Target, a DUF1697 domain-containing protein: MEHIILLRGVTPNGKNAIPKMSYLVDILTEAGFQQVRTYIQSGNIILESNLSLEEIREQVHTLIKEKIGADLKIIIKNKDIFKNIVQENPFGEHYLYDRVHVIFYQEPIQSLPLEKLKIDYGEEEICVGNHCLYLYLPRTAKQKKLNTNYLEKLFNVDLTMRKLNVVEKLLSK

Starting design, a 70-residue helical minibinder: MKKLTYSEQLKIYNDLMRKFKREKDKREEIYEDAKIFYEEMKKKGISESQLKLLKAFIDAAKEILEKLKQ

This is the structural model for those sequences.
Amino acid sequence: MEHIILLRGVTPNGKNAIPKMSYLVDILTEAGFQQVRTYIQSGNIILESNLSLEEIREQVHTLIKEKIGADLKIIIKNKDIFKNIVQENPFGEHYLYDRVHVIFYQEPIQSLPLEKLKIDYGEEEICVGNHCLYLYLPRTAKQKKLNTNYLEKLFNVDLTMRKLNVVEKLLSK
Amino acid sequence: MKKLTYSEQLKIYNDLMRKFKREKDKREEIYEDAKIFYEEMKKKGISESQLKLLKAFIDAAKEILEKLKQ
């Protein structure tokens, strides 16, 4: 089964840096994961495994911490979930596609306190998907409130964000 | 017993949130229609837990409308 792993909190320098993505591929391959590849330095991993999602998440976290030294939170989903996320994008014809973002979390959607969302964020928009939150973040927004920091604080869960076009590229890998 | 899937609950919620934001001249009508819909769903036996998001919209819309009266 093919999975996509999103690393949360990768930095260009310091403890949470991944200096060489090829080394990340090597350590995961040596651990028995199949067809391992990465996409861009923000920490997007595609691999195959028959382990449970929780087992993969724990093993990948441990390997990165032990072999690289980075202590990174991990969000993992089946590749089919990512296909659904792209297909179910609620921001269509009147939206700039390159300004659509996806918020990922590991927790079930039912556990998020969605009632805390405001109705109006000005020019910015949020839509609750079946597998993620979708954000429309136009560059012209006068107030810029919708970001991972705001939503993490509001929901009290770890989140990571990717542009929707990055999510599409992950599916082609 | 009637049932509303979580996907249906999200669609109702998202549609109302978007409509209320976009149709500012109809906000009172949207709010009143949502309250009527909520009571109709209760009469059909849809549980309070399945109506939680709809109720959250109604409460948020009420707060906005009350501030606009200031």

The target's site combines helical residues (Ile109, Gln110, Leu114, Glu115), a loop around Ile119 and Asp120, and a strand bearing Cys127 and Val128 that leads to Asn130. Binder helix 1 spans the site, helix 3 rests against Leu114, Glu115 and Ile119, and helix 2 contributes a salt bridge from Arg27 to Asp120. Throughout, residues numbered above 70 are the target's and the rest are the binder's.

Every structure and change in binding here is computed, not measured. Each step is compared with the template, the best design so far.

Q: What's the binding verdict on Y13R, R18K, L53A and A56H?

A: Unfavorable: much weaker predicted binding, so the template stays. Binder Tyr13 and Leu53 both engage target Leu114, one by a hydrogen bond to its backbone and the other by packing. Adding charge and removing hydrophobic bulk there may be costly, but the variant has no reliable pose to confirm it.

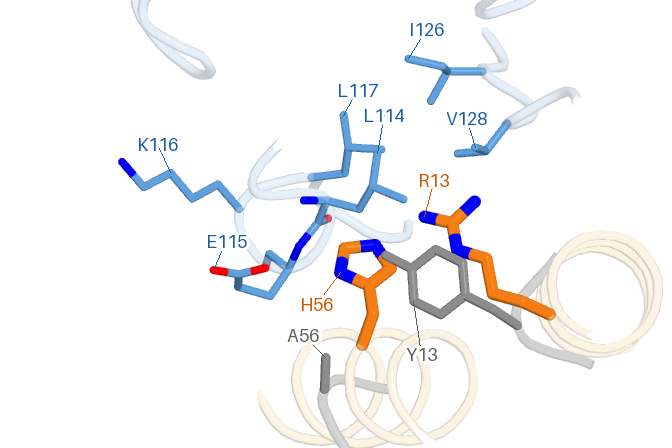
A56H and Y13R near target Leu114, Glu115 and Val128, with old side chains gray, new ones orange and target residues blue. In every panel, a dashed line is a polar contact in that particular model; the text counts only contacts that most of the models share.

Q: What is the binding consequence of S7F, M17V, F20T and L53R?

A: Greatly reduced binding is predicted, and none is kept. The substitutions remove the Ser7 hydroxyl that bonds to target Asn130, shrink two side chains covering Ile119, and put a charge where Leu53 meets Leu114. Any of these could hurt, and the variant cannot be placed with confidence.

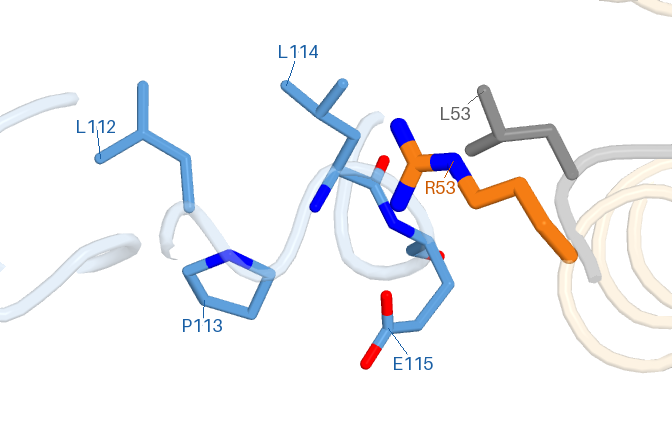
L53R, laid onto the template's pose, near target Leu112, Leu114 and Glu115.

Q: Is binding preserved, improved, or reduced following Y13F and A60I?

A: Reduced, by prediction, so the template stands. Lacking a hydroxyl, Phe13 packs against target Leu114 instead of bonding to its backbone. Ile60 reaches Glu115 as well as Ile119, but binder Phe57 leaves Ile119, and Lys21, though now touching Ile119, loses its bond to the Glu124 backbone. The lost contacts may outweigh the new ones.

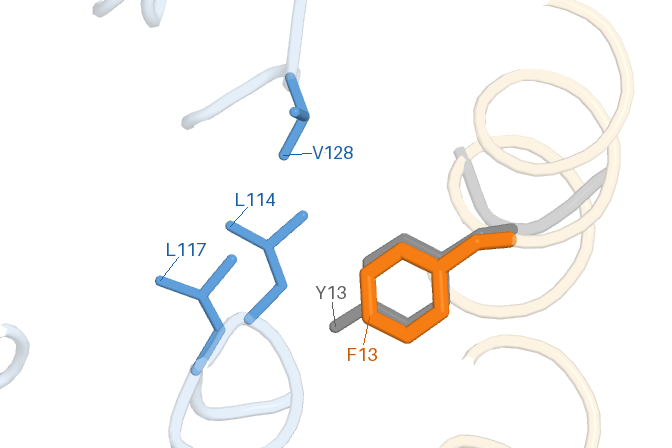
Y13F beside target Leu114, Leu117 and Val128.

Q: What's the binding verdict on Y6Q and L10I?

A: Favorable: stronger predicted binding, and both enter the template. Early in helix 1, Gln6 still touches target Ile109 and now hydrogen-bonds to Gln110. Ile10 adds Ile109 and Asn130 to leucine's contact with Val128, suggesting that its branching fits this surface better. Either substitution could account for the gain.

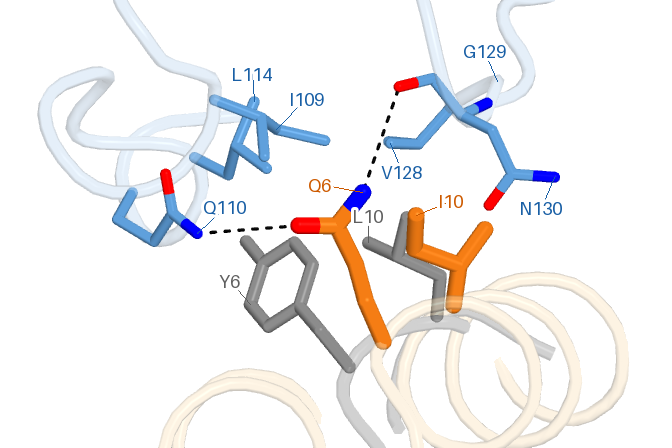
L10I and Y6Q with target Ile109, Gln110, Val128 and Asn130.

Q: What is the binding consequence of D59I and A60I?

A: Enhanced binding is predicted, and both are carried forward. On helix 3, Asp59 has no lasting contact and Ala60 touches target Ile119; the two isoleucines both lie against Glu115. Removing a negative charge near that glutamate while covering its carbon chain plausibly helps. A60I was also in a losing pair, so its company seems to matter.

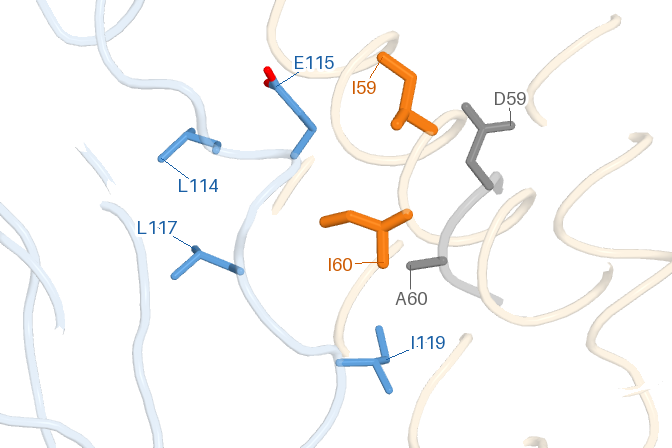
A60I and D59I with target Glu115, Leu117 and Ile119.

Q: Is binding preserved, improved, or reduced following S49N and K52Q?

A: Preserved in the model, with no change of template. Binder residue 49 only grazes target Gln110 either way. Gln52 reproduces lysine's packing against Gln110 and its hydrogen bond to that backbone, so the positive charge appears dispensable.

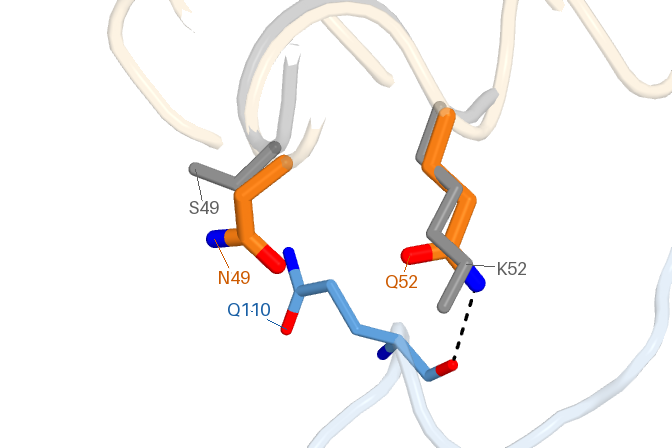
K52Q and S49N beside target Gln110.

Q: What's the binding verdict on Q6F and I60L?

A: Unfavorable: much weaker binding is expected, and both are dropped. Phe6 lies against target Ile109, Gln110 and Asn130, but cannot make glutamine's bond to the Asn130 backbone. Leu60 only brushes Glu115, where isoleucine packs. Binder Gln9 and Tyr13 also lose hydrogen bonds, so both polar pairing and fit may suffer.

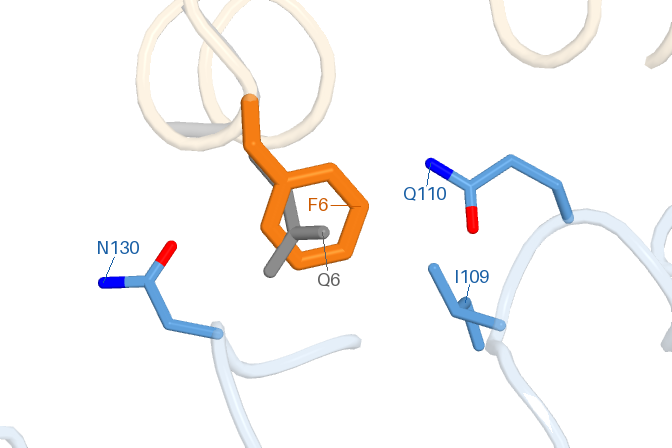
Q6F with target Ile109, Gln110 and Asn130.

Q: What is the binding consequence of I10W and A56H?

A: Predicted binding is sharply reduced, and the template holds. Binder Ile10 already sits against target Val128 and Asn130, and Ala56 against Leu114 and Glu115. Bulky rings may crowd these places, although no dependable pose is available to show it.

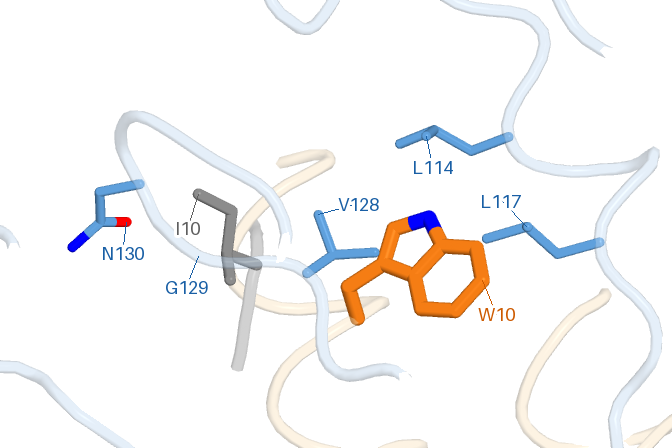
I10W near target Leu114, Val128 and Asn130.

Q: Is binding preserved, improved, or reduced following N14V, M17K, K21H and I59L?

A: Greatly reduced, by prediction, so all are discarded. In the template, Asn14 bonds to the target's Val128 backbone, Met17 covers Ile119, Lys21 forms a salt bridge with Asp120, and Ile59 meets Glu115. Valine's side chain cannot hydrogen-bond, lysine brings charge to a hydrophobic contact, and histidine is mostly neutral. Without a trustworthy pose, these remain possible causes.

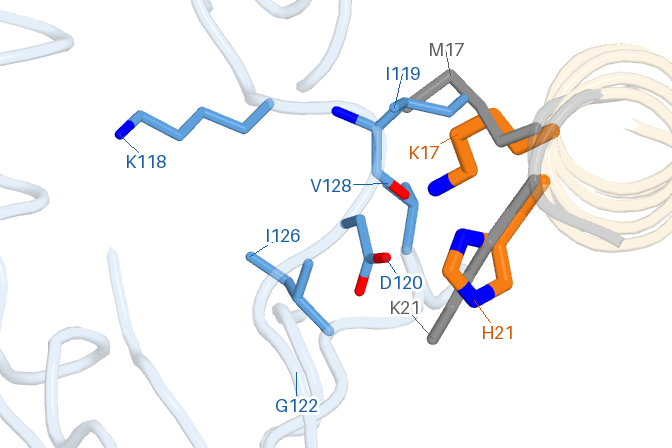
K21H and M17K, laid onto the template's pose, near target Ile119, Asp120 and Gly122.

Q: What's the binding verdict on Y13F, L53M, I64K and K67E?

A: Favorable: stronger modelled binding, and all four join the template. Where Leu53 touches only target Leu114, the longer, flexible Met53 also reaches Ile109 and Val128. Phe13 gives up its hydrogen bond but stays against Leu114 and Val128. Lys64 retains contact with Ile119, while residue 67 has no stable partner either way. Fuller hydrophobic coverage is a plausible explanation, though no substitution is tested alone.

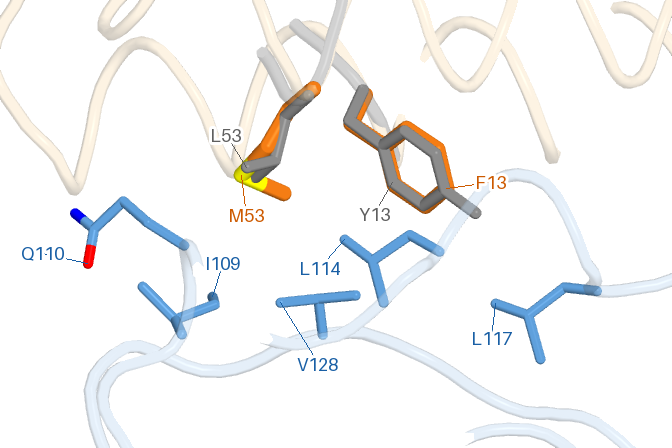
Y13F and L53M with target Ile109, Leu114 and Val128.

Q: What is the binding consequence of Q6K and I10Q?

A: Reduced binding is predicted, so neither is adopted. Lys6 loses glutamine's hydrogen bonds to target Asn130. Gln10 makes its own to Gly129 and Asn130, but both it and binder Met53 lose Ile109. The new polar contacts apparently do not repay these losses.

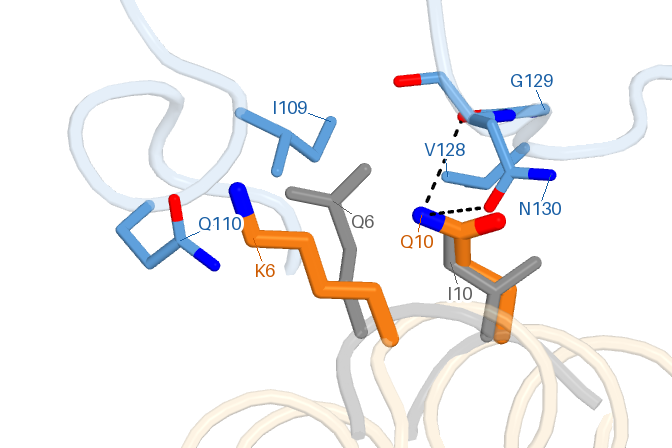
I10Q and Q6K with target Ile109, Gly129 and Asn130.

Q: Is binding preserved, improved, or reduced following I59A and K64F?

A: Preserved, as computed, and the template is unchanged. Ala59 largely lets go of target Glu115, while Phe64 meets Ile119 as lysine does, joined by binder Lys21. Bulk at 59 may be unnecessary, or the two substitutions may offset each other.

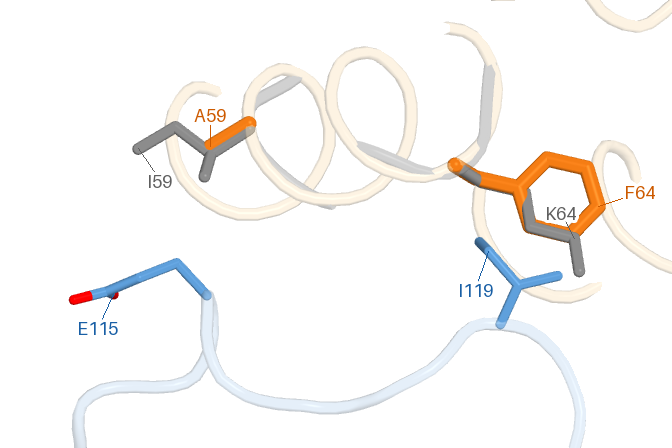
K64F and I59A with target Glu115 and Ile119.

Q: What's the binding verdict on F13L and R18Q?

A: Indifferent: no real change in predicted binding, so the template remains. Leu13 keeps target Val128 but loses Leu114, and binder Met53 slips off Val128. Residue 18 stays peripheral, near Cys127. The contacts do not explain why the lost packing costs so little.

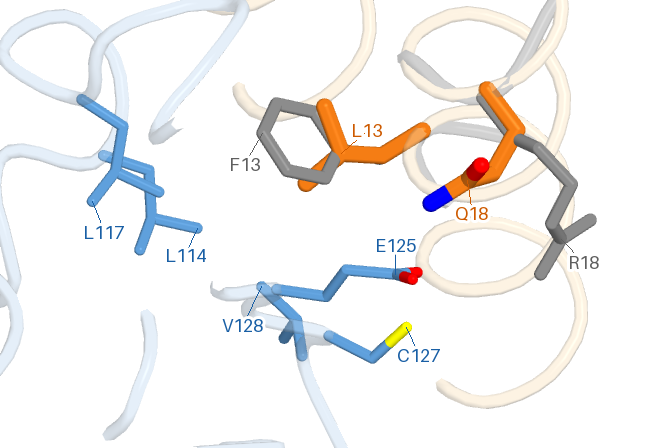
F13L and R18Q with target Leu114, Cys127 and Val128.

Q: What is the binding consequence of I10L, I30V, M53L and I59D?

A: Modelled binding is reduced, and none is retained. Leu10 keeps isoleucine's partners and adds target Gly129, while residue 30, on helix 2, makes no lasting contact. Leu53 loses Ile109 and Val128, and Asp59 replaces packing against Glu115 with a nearby like charge. These helix 3 reversions seem the likelier causes.

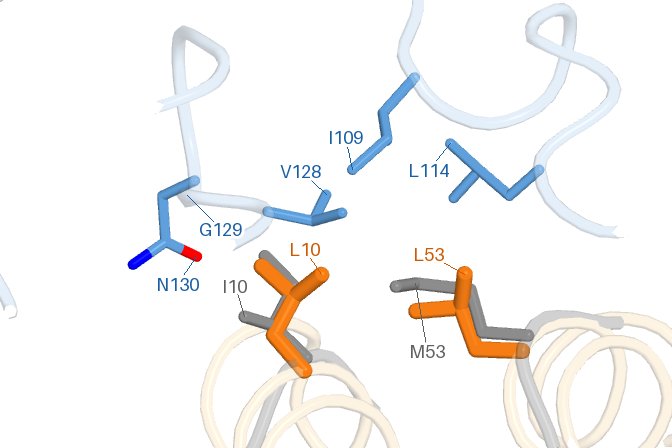
I10L and M53L with target Ile109, Leu114 and Val128.

Q: Is binding preserved, improved, or reduced following R18K and F20L?

A: Preserved in the prediction, leaving the template as it is. Residue 18 still only skims target Cys127. Leu20 takes over phenylalanine's contact with Ile119, although binder Ile60 loses its own, which suggests that position 20 does not require a ring.

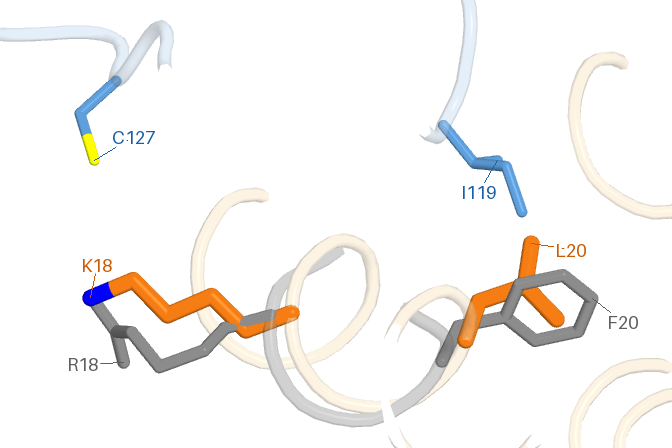
F20L and R18K with target Ile119 and Cys127.

Q: What's the binding verdict on I10Y, K52S, A56K and I60Y?

A: Unfavorable: weaker predicted binding, so these are set aside. Tyr10 loses target Ile109, the short Ser52 misses the Gln110 backbone, and Lys56 gives up alanine's close fit against Leu114 and Glu115. Tyr60 bonds to the backbone from Leu117 to Ile119, yet binder Gln6 and Ser7 lose bonds to Asn130 and Met17 leaves Ile119. The larger side chains may shift how the binder sits.

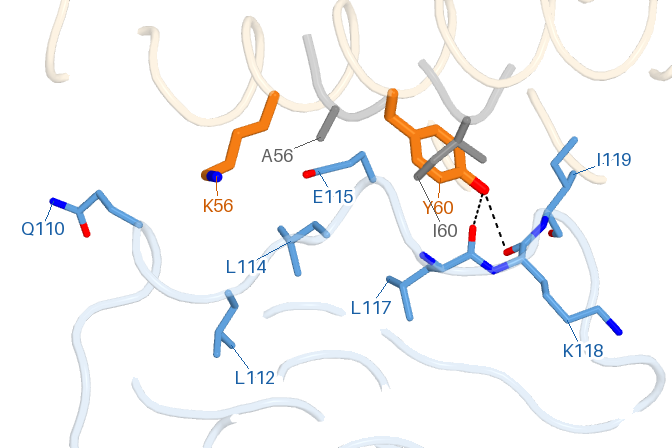
I60Y and A56K with target Leu114, Glu115, Leu117 and Ile119.

The best design is the template from step 10, carrying Y6Q, L10I, Y13F, L53M, D59I, A60I, I64K and K67E. It is predicted to bind far better than the start, with a confidently modelled interface.

Final design: MKKLTQSEQIKIFNDLMRKFKREKDKREEIYEDAKIFYEEMKKKGISESQLKMLKAFIIIAKEKLEELKQ

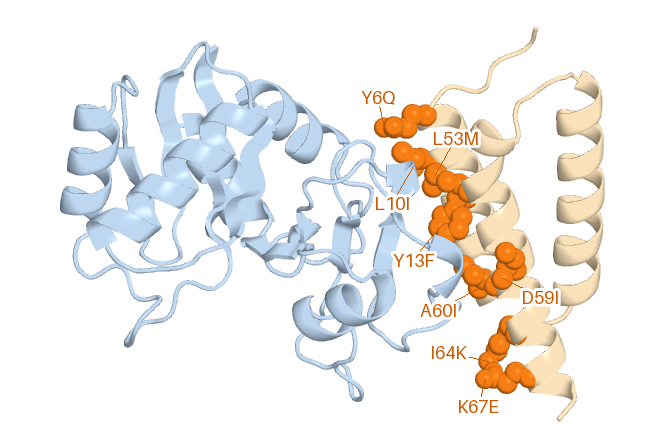
The final complex, with the target pale blue, the binder pale orange and side chains that differ from the start as orange spheres.

The predictions favor a binder that covers two hydrophobic areas of this target and makes hydrogen bonds around them; because substitutions always come in groups, each positional preference is an inference. The patch of Ile109, Leu114 and Val128 suits a branched Ile10, a flexible Met53 and a hydrophobic residue at 13, either phenylalanine or leucine. Target Ile119 is surrounded by binder Met17, Phe20, Ile60 and Lys64, with leucine tolerated at 20 and phenylalanine at 64. Beside target Glu115, the favored designs have a small Ala56 and an uncharged residue at 59.

Around these areas, the predictions favor polar side chains: binder Gln6 and Ser7 for Asn130, Asn14 for the Val128 backbone, Lys21 for Asp120, and lysine or glutamine at 52 for the Gln110 backbone. They argue against removing these partners, placing large rings at 10, enlarging 56, or shrinking or charging 17 and 53. New hydrogen bonds appear to be a poor trade when they displace existing bonds and hydrophobic packing.